Engineer: The target is an ABM domain-containing protein from Pseudomonas.

Target sequence: MSSRVYVMASFVVKPQGLETMRGVLAELSRQTALEPGCLEYAYYQSLANPLEFSSFEVWEDPDSEARHWQTPHLQAALAQASDLLQGDARIVKYQRVTG

Starting nanobody, numbered sequentially along the chain: EVQLVESGGGLVQPGGSLRLSCAASGFRFRYFPMHWVRQAPGKGLEWIGRIIVTGDADYAPSLKSLVTISRDNSKNTLYLQMNSLRAEDTATYYCVRDNGGDGPKGLDHWGQGTTVTVSS

Here is the predicted structure of the unmutated complex.
């Protein structure tokens, strides 16, 4: 049985926060990619609504995903993002059911 | 304006328990790690522990069995439960916001503190 954890975050950015959020997400992604156990990590902007973003993340195991939440780069990104969001981010963890 | 207001301090006897609260306002509390720090009279600051956005907490090794940090995001409130209190726990206790910066630099807002006196 695979121990991989798949994570998707969804959020809506304030119009005036788009440029700043792109920078926050770029730096967060750069540092997260260096974490042991981070297999895939990227943010995507909706083609239908440019204020909507989602992540797609693959972590080697639950421990690596849990350690991600302890990192300074995620904590800093969350603090910076807190003023840029409309409402709250939604974060959901998955296990794979196909393939 | 970020505001952090601690409460629940007072006089307790050795062996007793006490729960401190910190009411947060002026920011989206749920997105920030939070810390408790104390300062005994005439001493430097002592880190007690932190709680991250997931609710997981880390503690100073010497205090791990004596304290519990929790948060209630719906009430914008941080808590510190202290058990088996000793005279050495007499201090002013501060609620502190963490912005994810490096070490002490990340601790960007401090409450006024609440004073706990442990005396027989």
């Amino acid at each position: 049985m695979s121990s991989r954890v798949y994570v998707m975050a969804s959020f809506v950015v304030k119009p005036q926060g788009l440029e700043t959020m792109r920078g926050v997400l770029a730096e967060l992604s750069r540092q997260t990619a260096l974490e042991p156990g981070c297999l895939e990590y990227a943010y995507y902007q909706s083609l239908a609504n440019p204020l909507e973003f989602s992540s797609f993340e693959v972590w080697e195991d639950p421990d690596s995903e849990a350690r991600h939440w302890q990192t300074p780069h995620l904590q800093a990104a969350l603090a910076q993002a807190s003023d840029l969001l409309q409402g709250d981010a939604r974060i959901v963890k998955y296990q794979r059911v196909t393939g | 304006e970020v505001q952090l207001v601690e409460s629940g301090g007072g006089l307790v006897q050795p062996g007793g328990s006490l729960r401190l609260s910190c009411a947060a306002s002026g920011f989206r509390f749920r997105y920030f790690p939070m810390h408790w720090v104390r300062q005994a009279p005439g001493k430097g600051l002592e880190w007690i522990g932190r709680i991250i956005v997931t609710g997981d907490a880390d503690y100073a090794p010497s205090l791990k069995s004596l304290v519990t940090i929790s948060r209630d995001n719906s009430k914008n409130t941080l808590y510190l439960q202290m058990n088996s209190l000793r005279a050495e726990d007499t201090a002013t206790y501060y609620c502190v916001r963490d912005n994810g910066g490096d070490g002490p630099k990340g601790l960007d807002h401090w409450g006024q503190g609440t004073t706990v006196t442990v005396s027989s």

Analyst: Every structure and binding outcome here is predicted, and none is measured.

Engineer: The first step is V53F, in the binder's CDR2. What happens?

Analyst: The modelled interface improves, and this becomes the current lead. Valine rests against target W69 and L78, both in helices. Phenylalanine keeps those contacts and also reaches target I91 on a strand, so the larger ring probably fills this hydrophobic patch more completely. Elsewhere, binder I52 gains contact with target Q75, and binder R28 no longer sits near the like charge of target K14.

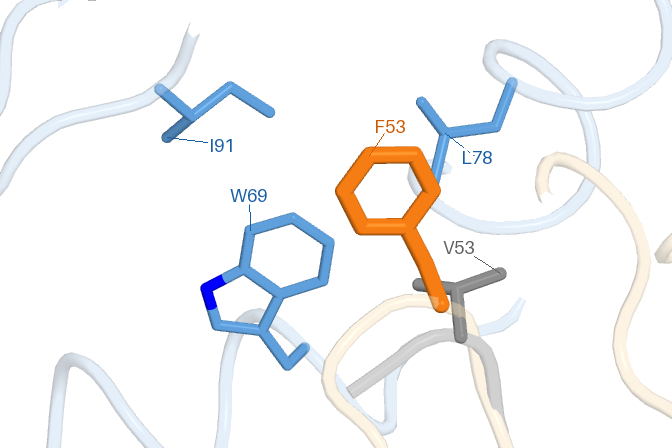
V53F with target W69, L78 and I91, showing the old side chain in gray, the new one in orange and target residues in blue. Only one of the repeated predictions is pictured each time, with dashes for its possible hydrogen bonds; the text follows the consensus of the predictions, so the two can differ.

Engineer: What about adding F32Y/D58N, in CDR1 and CDR2?

Analyst: Computed binding goes up, and both substitutions are carried forward. Tyrosine preserves the ring's contact with target A79 and adds hydrogen bonds to that residue's backbone and to target S82. Binder position 58 only grazes target Q70 before and after, while binder R28 loses its hydrogen bond to the backbone of target L85. The new hydroxyl is a plausible reason for the gain, but its effect cannot be separated from removing the charge at 58.

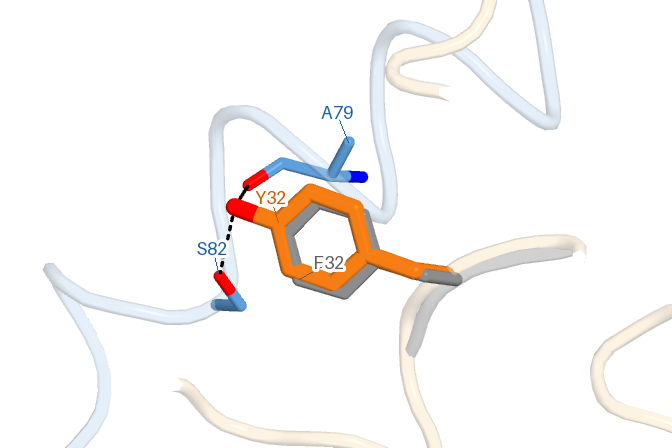
F32Y beside target A79 and S82.

Engineer: How does F53V/G100N fare, restoring the valine and changing CDR3?

Analyst: It is computed to be strongly unfavorable, so the current lead stays. No reliable binding pose emerges, which leaves the new contacts unknown. The pair removes the ring that spans target W69, L78 and I91, and adds a side chain where glycine skims target P72, Q75 and A76. The starting design docks with valine, which casts suspicion on G100N without isolating it.

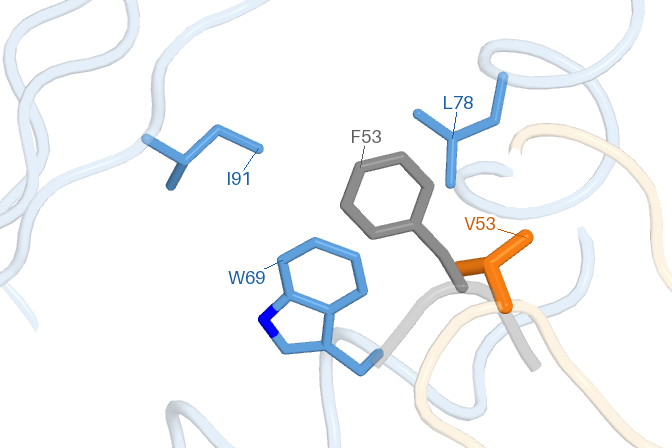
F53V with target W69, L78 and I91.

Engineer: And T54S/G100L?

Analyst: The modelled interface deteriorates sharply, and the pair is dropped. In the current lead, T54 of CDR2 leans on target W69, and serine lacks its methyl group. Leucine adds considerable bulk where binder G100 lies close to a target helix. Lost packing or crowding could be responsible, but the variant cannot be placed with enough certainty to tell.

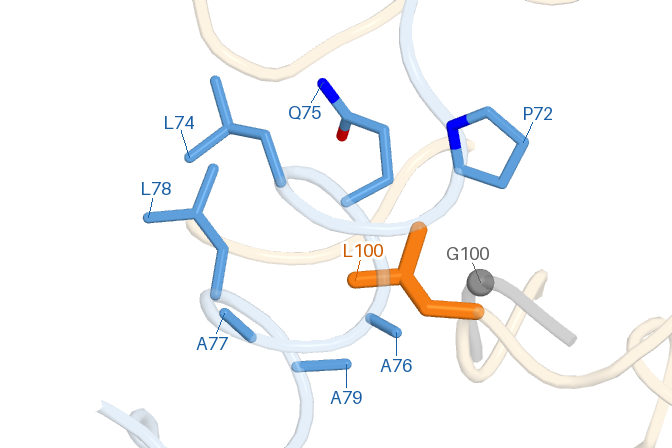
G100L overlaid on the earlier design's pose, with target P72, Q75, A76 and their neighbors.

Engineer: What does R30F/R50P do?

Analyst: Computed binding goes down steeply, with no dependable pose, so both arginines stay. R30 in CDR1 lies against target D88 and forms a salt bridge with it, while R50 in CDR2 hydrogen-bonds to target Q70. Neither replacement side chain can supply those polar interactions, and proline may also distort the binder's backbone.

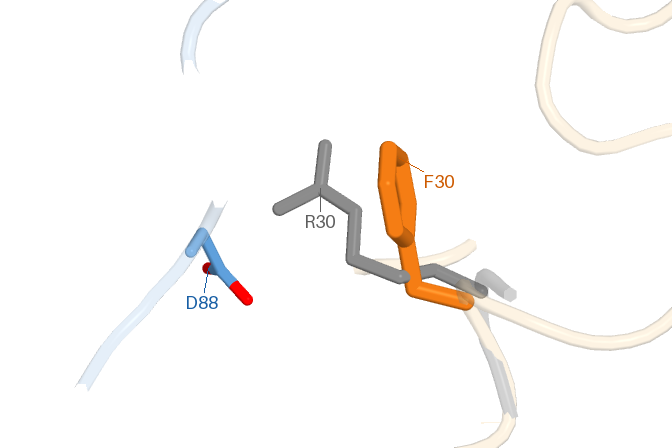
R30F near target D88, superimposed on the earlier design's pose.

Engineer: The next step is Y31F/F53A. How does it compare?

Analyst: It is computed to be highly unfavorable and is set aside. Y31 in CDR1 nestles against target L78, S82, L85 and D88, and hydrogen-bonds to D88 and the backbone of A89. Phenylalanine lacks its hydroxyl, while alanine at binder position 53 offers little to the hydrophobic patch. The variant has no convincing placement, and either loss could contribute.

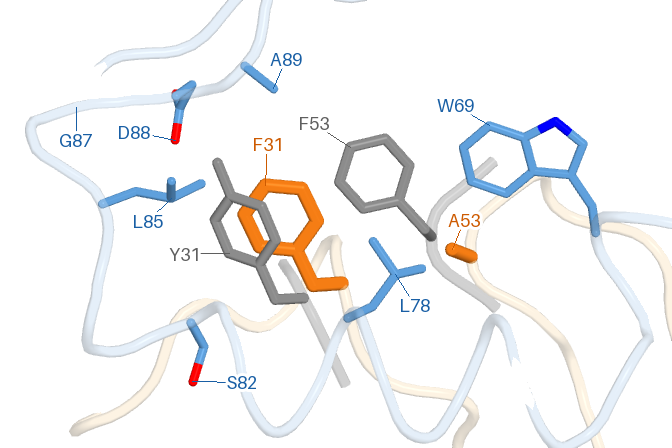
Y31F/F53A among target residues including W69, L78, D88 and A89.

Engineer: What comes of R28N/I52T?

Analyst: A large drop in computed binding leaves the current lead in place. R28 in CDR1 lies along target S82, hydrogen-bonds to the backbone at S82 and G87, and forms a salt bridge with D88. I52 in CDR2 contacts target W69 and Q75. The new pose is unresolved, but asparagine lacks arginine's reach and charge, and threonine offers less nonpolar surface, so both sites may suffer.

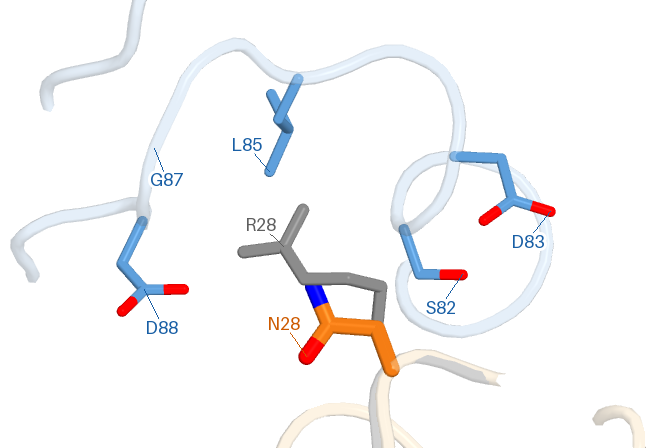
R28N placed on the earlier design's pose, with target S82, D83, L85, G87 and D88.

Engineer: How about D102E alone, in CDR3?

Analyst: Computed binding is essentially unchanged, and the substitution is not adopted at this step. Neither aspartate nor the longer glutamate makes a consistent contact with the target, which fits a neutral result for a swap that preserves charge.

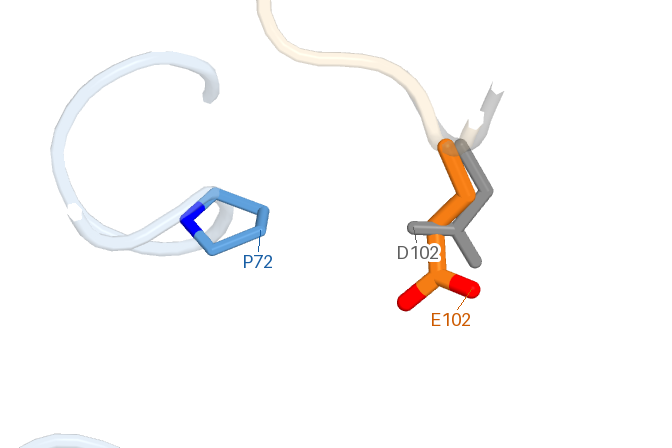
D102E shown with target P72.

Engineer: And F53Q by itself?

Analyst: The modelled interface deteriorates severely, so phenylalanine remains. Its contacts with target W69, L78 and I91 give way to an uncertain pose. Glutamine is fairly long, but it is flexible and ends in a polar amide. Since nothing else changes, this suggests that the patch needs a nonpolar partner and that length alone is insufficient.

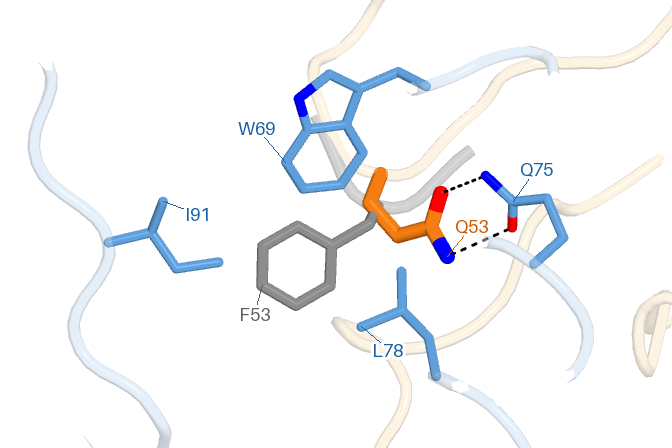
F53Q with target W69, Q75, L78 and I91.

Engineer: What happens with N99L/D102E, both in CDR3?

Analyst: The pair is computed to be favorable and joins the current lead. Leucine, like the asparagine before it, only brushes target Q75, A76 and A79. Binder E102 now rests on target P72, and binder G101 gains a hydrogen bond between its backbone and that proline's, although binder Y32 loses its bond to the backbone of target A79. Because D102E alone makes little difference, leucine seems to matter, perhaps by shifting the loop. Whether it needs the glutamate is untested.

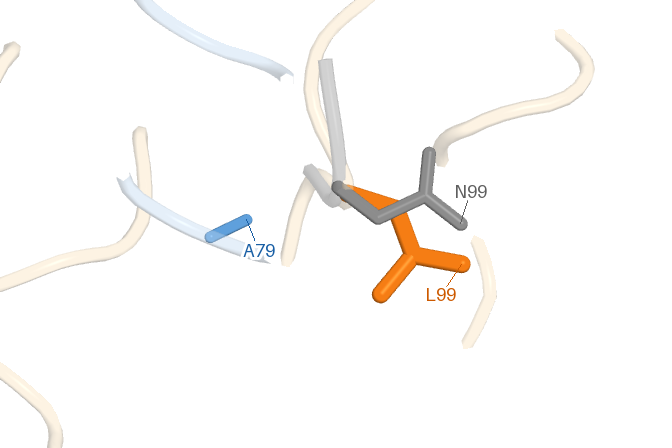
N99L next to target A79.

Engineer: From there, what is the effect of Y31F/N58L?

Analyst: Computed binding goes down a long way, and neither substitution is kept. Phenylalanine still touches target L78, S82 and L85, but loses the packing against D88 and the hydrogen bonds to D88 and the A89 backbone. Binder position 58 remains at the fringe of target Q70. Binder R28 regains its bond to the target L85 backbone and binder Y32 settles against target S82, without making up the difference. The missing hydroxyl is the likeliest cause, though N58L may share responsibility.

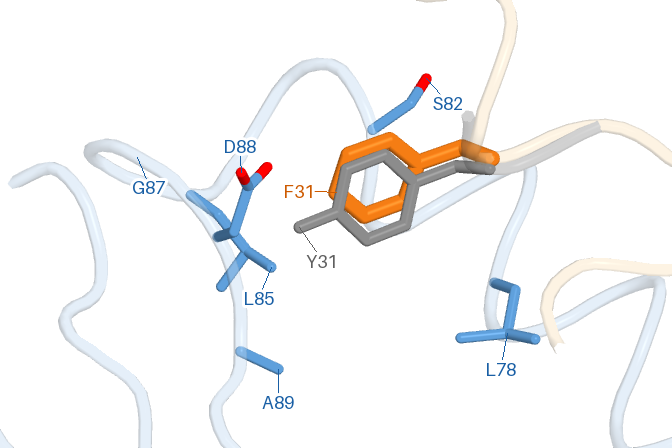
Y31F with target L78, S82, L85, G87, D88 and A89.

Engineer: How does R30K/G100T turn out?

Analyst: The modelled interface deteriorates greatly, and the current lead stands. Lysine preserves the salt bridge to target D88 but loses arginine's close packing there. Threonine, like glycine, makes only glancing contact with target P72, Q75 and A76, yet the backbone hydrogen bond from binder G101 to target P72 disappears. Glycine may allow a loop shape that branched threonine resists, although the loss at position 30 could matter too.

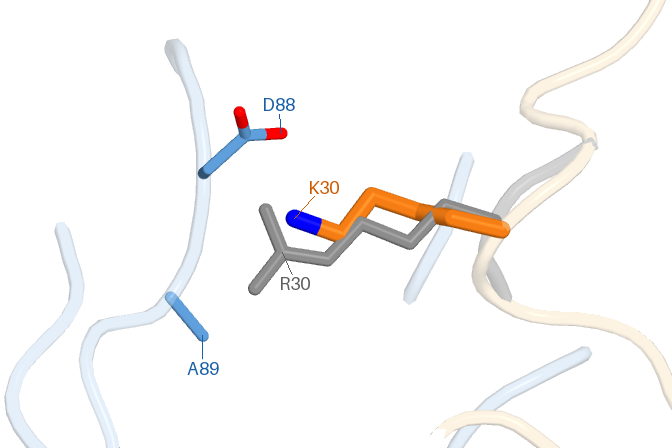
R30K beside target D88 and A89.

Engineer: What about Y31L/R50D?

Analyst: This step is computed to be very unfavorable, yields no trustworthy pose and is discarded. Leucine cannot reproduce tyrosine's hydrogen bonds to target D88 and A89. Aspartate is much shorter than arginine and opposite in charge, so it is unlikely to maintain the bond to target Q70. Their separate effects are unknown.

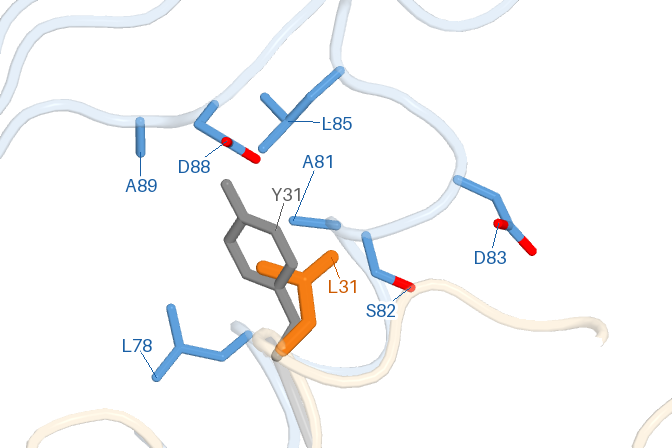
Y31L overlaid on the earlier design's pose, among target residues including L78, S82, L85, D88 and A89.

Engineer: What does G100H do on its own?

Analyst: Computed binding goes down drastically, so glycine is retained. Its light contact with target P72, Q75 and A76 makes it look unimportant, yet with histidine the binder has no well-defined placement. Here the effect belongs to position 100 alone. There is probably too little room beside the helix, or the loop needs backbone angles that glycine adopts most easily.

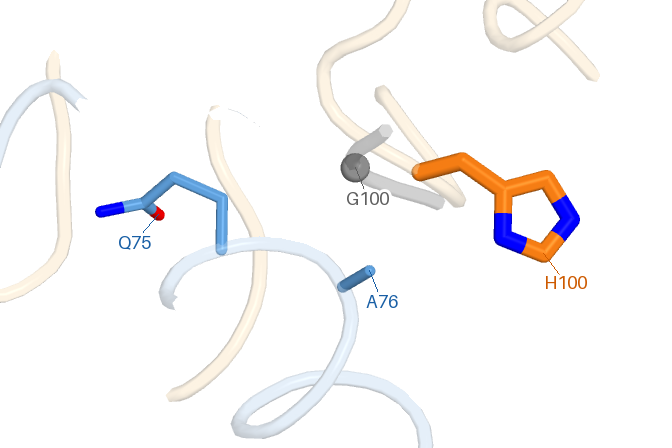
G100H with target Q75 and A76.

Engineer: And N58Y, in CDR2?

Analyst: The modelled interface deteriorates, though less than in the previous step, and asparagine stays. Tyrosine presses against target Q70, which asparagine hardly reaches, and binder Y32 recovers its bond to the target A79 backbone. However, binder R50 loses its hydrogen bond to target Q70. The ring may displace a polar interaction worth more than the added packing.

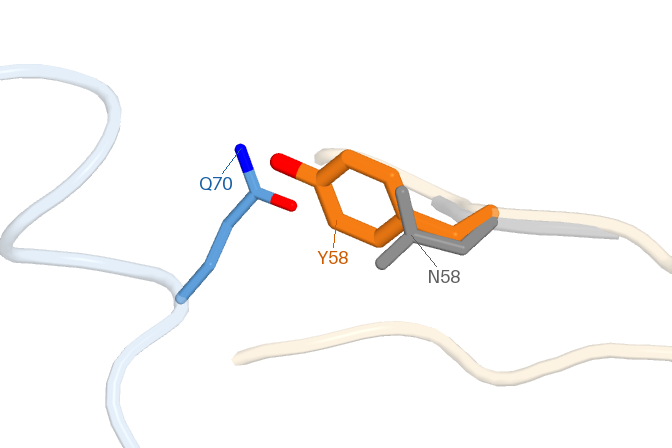
N58Y alongside target Q70.

Engineer: How does R28K/G100F compare?

Analyst: It is computed to be markedly unfavorable, with no credible pose, and is not carried forward. Lysine keeps the charge that suits target D88, but lacks arginine's broad guanidinium group for bonding to the target backbone at S82 and G87. Phenylalanine puts a large ring where glycine skirts target P72, Q75 and A76. Given G100H, that could be enough by itself, so the result says little about lysine.

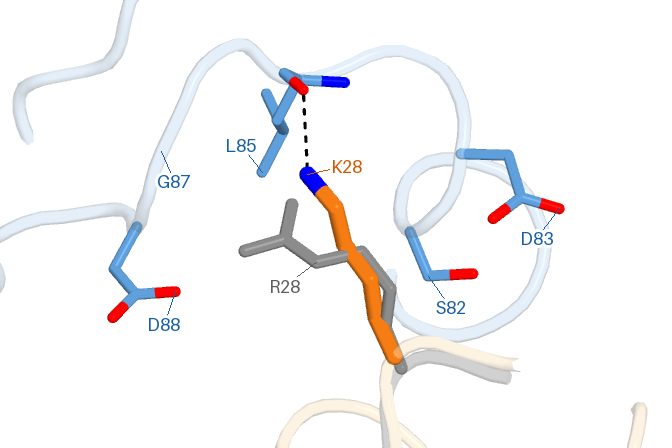
R28K with target S82, D83, L85, G87 and D88.

Engineer: Which design is best overall?

Analyst: It is the current lead, carrying F32Y/V53F/D58N/N99L/D102E. Its computed binding is far above that of the starting nanobody, and its interface is predicted with confidence.

Final sequence: EVQLVESGGGLVQPGGSLRLSCAASGFRFRYYPMHWVRQAPGKGLEWIGRIIFTGDANYAPSLKSLVTISRDNSKNTLYLQMNSLRAEDTATYYCVRDLGGEGPKGLDHWGQGTTVTVSS

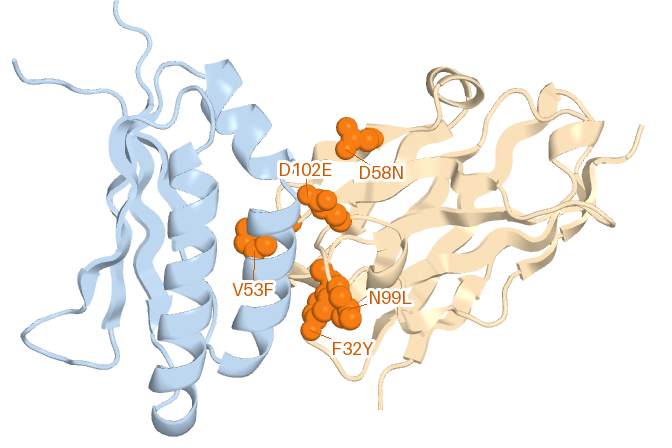
The whole final complex, with the target in pale blue, the binder in pale orange and side chains that differ from the start as orange spheres.

Engineer: So what does this target want from a binder?

Analyst: The predictions favor a large hydrophobic ring at binder position 53, covering target W69, L78 and I91, with binder I52 and T54 also against that tryptophan. Nearby, binder R50 and D56 hydrogen-bond to target Q70.

In CDR1, they favor arginines at 28 and 30 around target D88, and tyrosine at 31, whose ring meets the target leucines while its hydroxyl bonds to the adjoining loop. Binder Y32 adds a hydrogen bond to target S82, and binder P33 rests on target Q75. In CDR3, they favor L99 together with E102, and glycine at 100, with the G101 backbone bonded to target P72.

They disfavor a small or polar residue at binder position 53, any of the tested side chains at 100, and tyrosine at 58. Removing the hydroxyl at 31 or replacing the interface arginines also looks costly to predicted binding, though that evidence comes only from paired substitutions.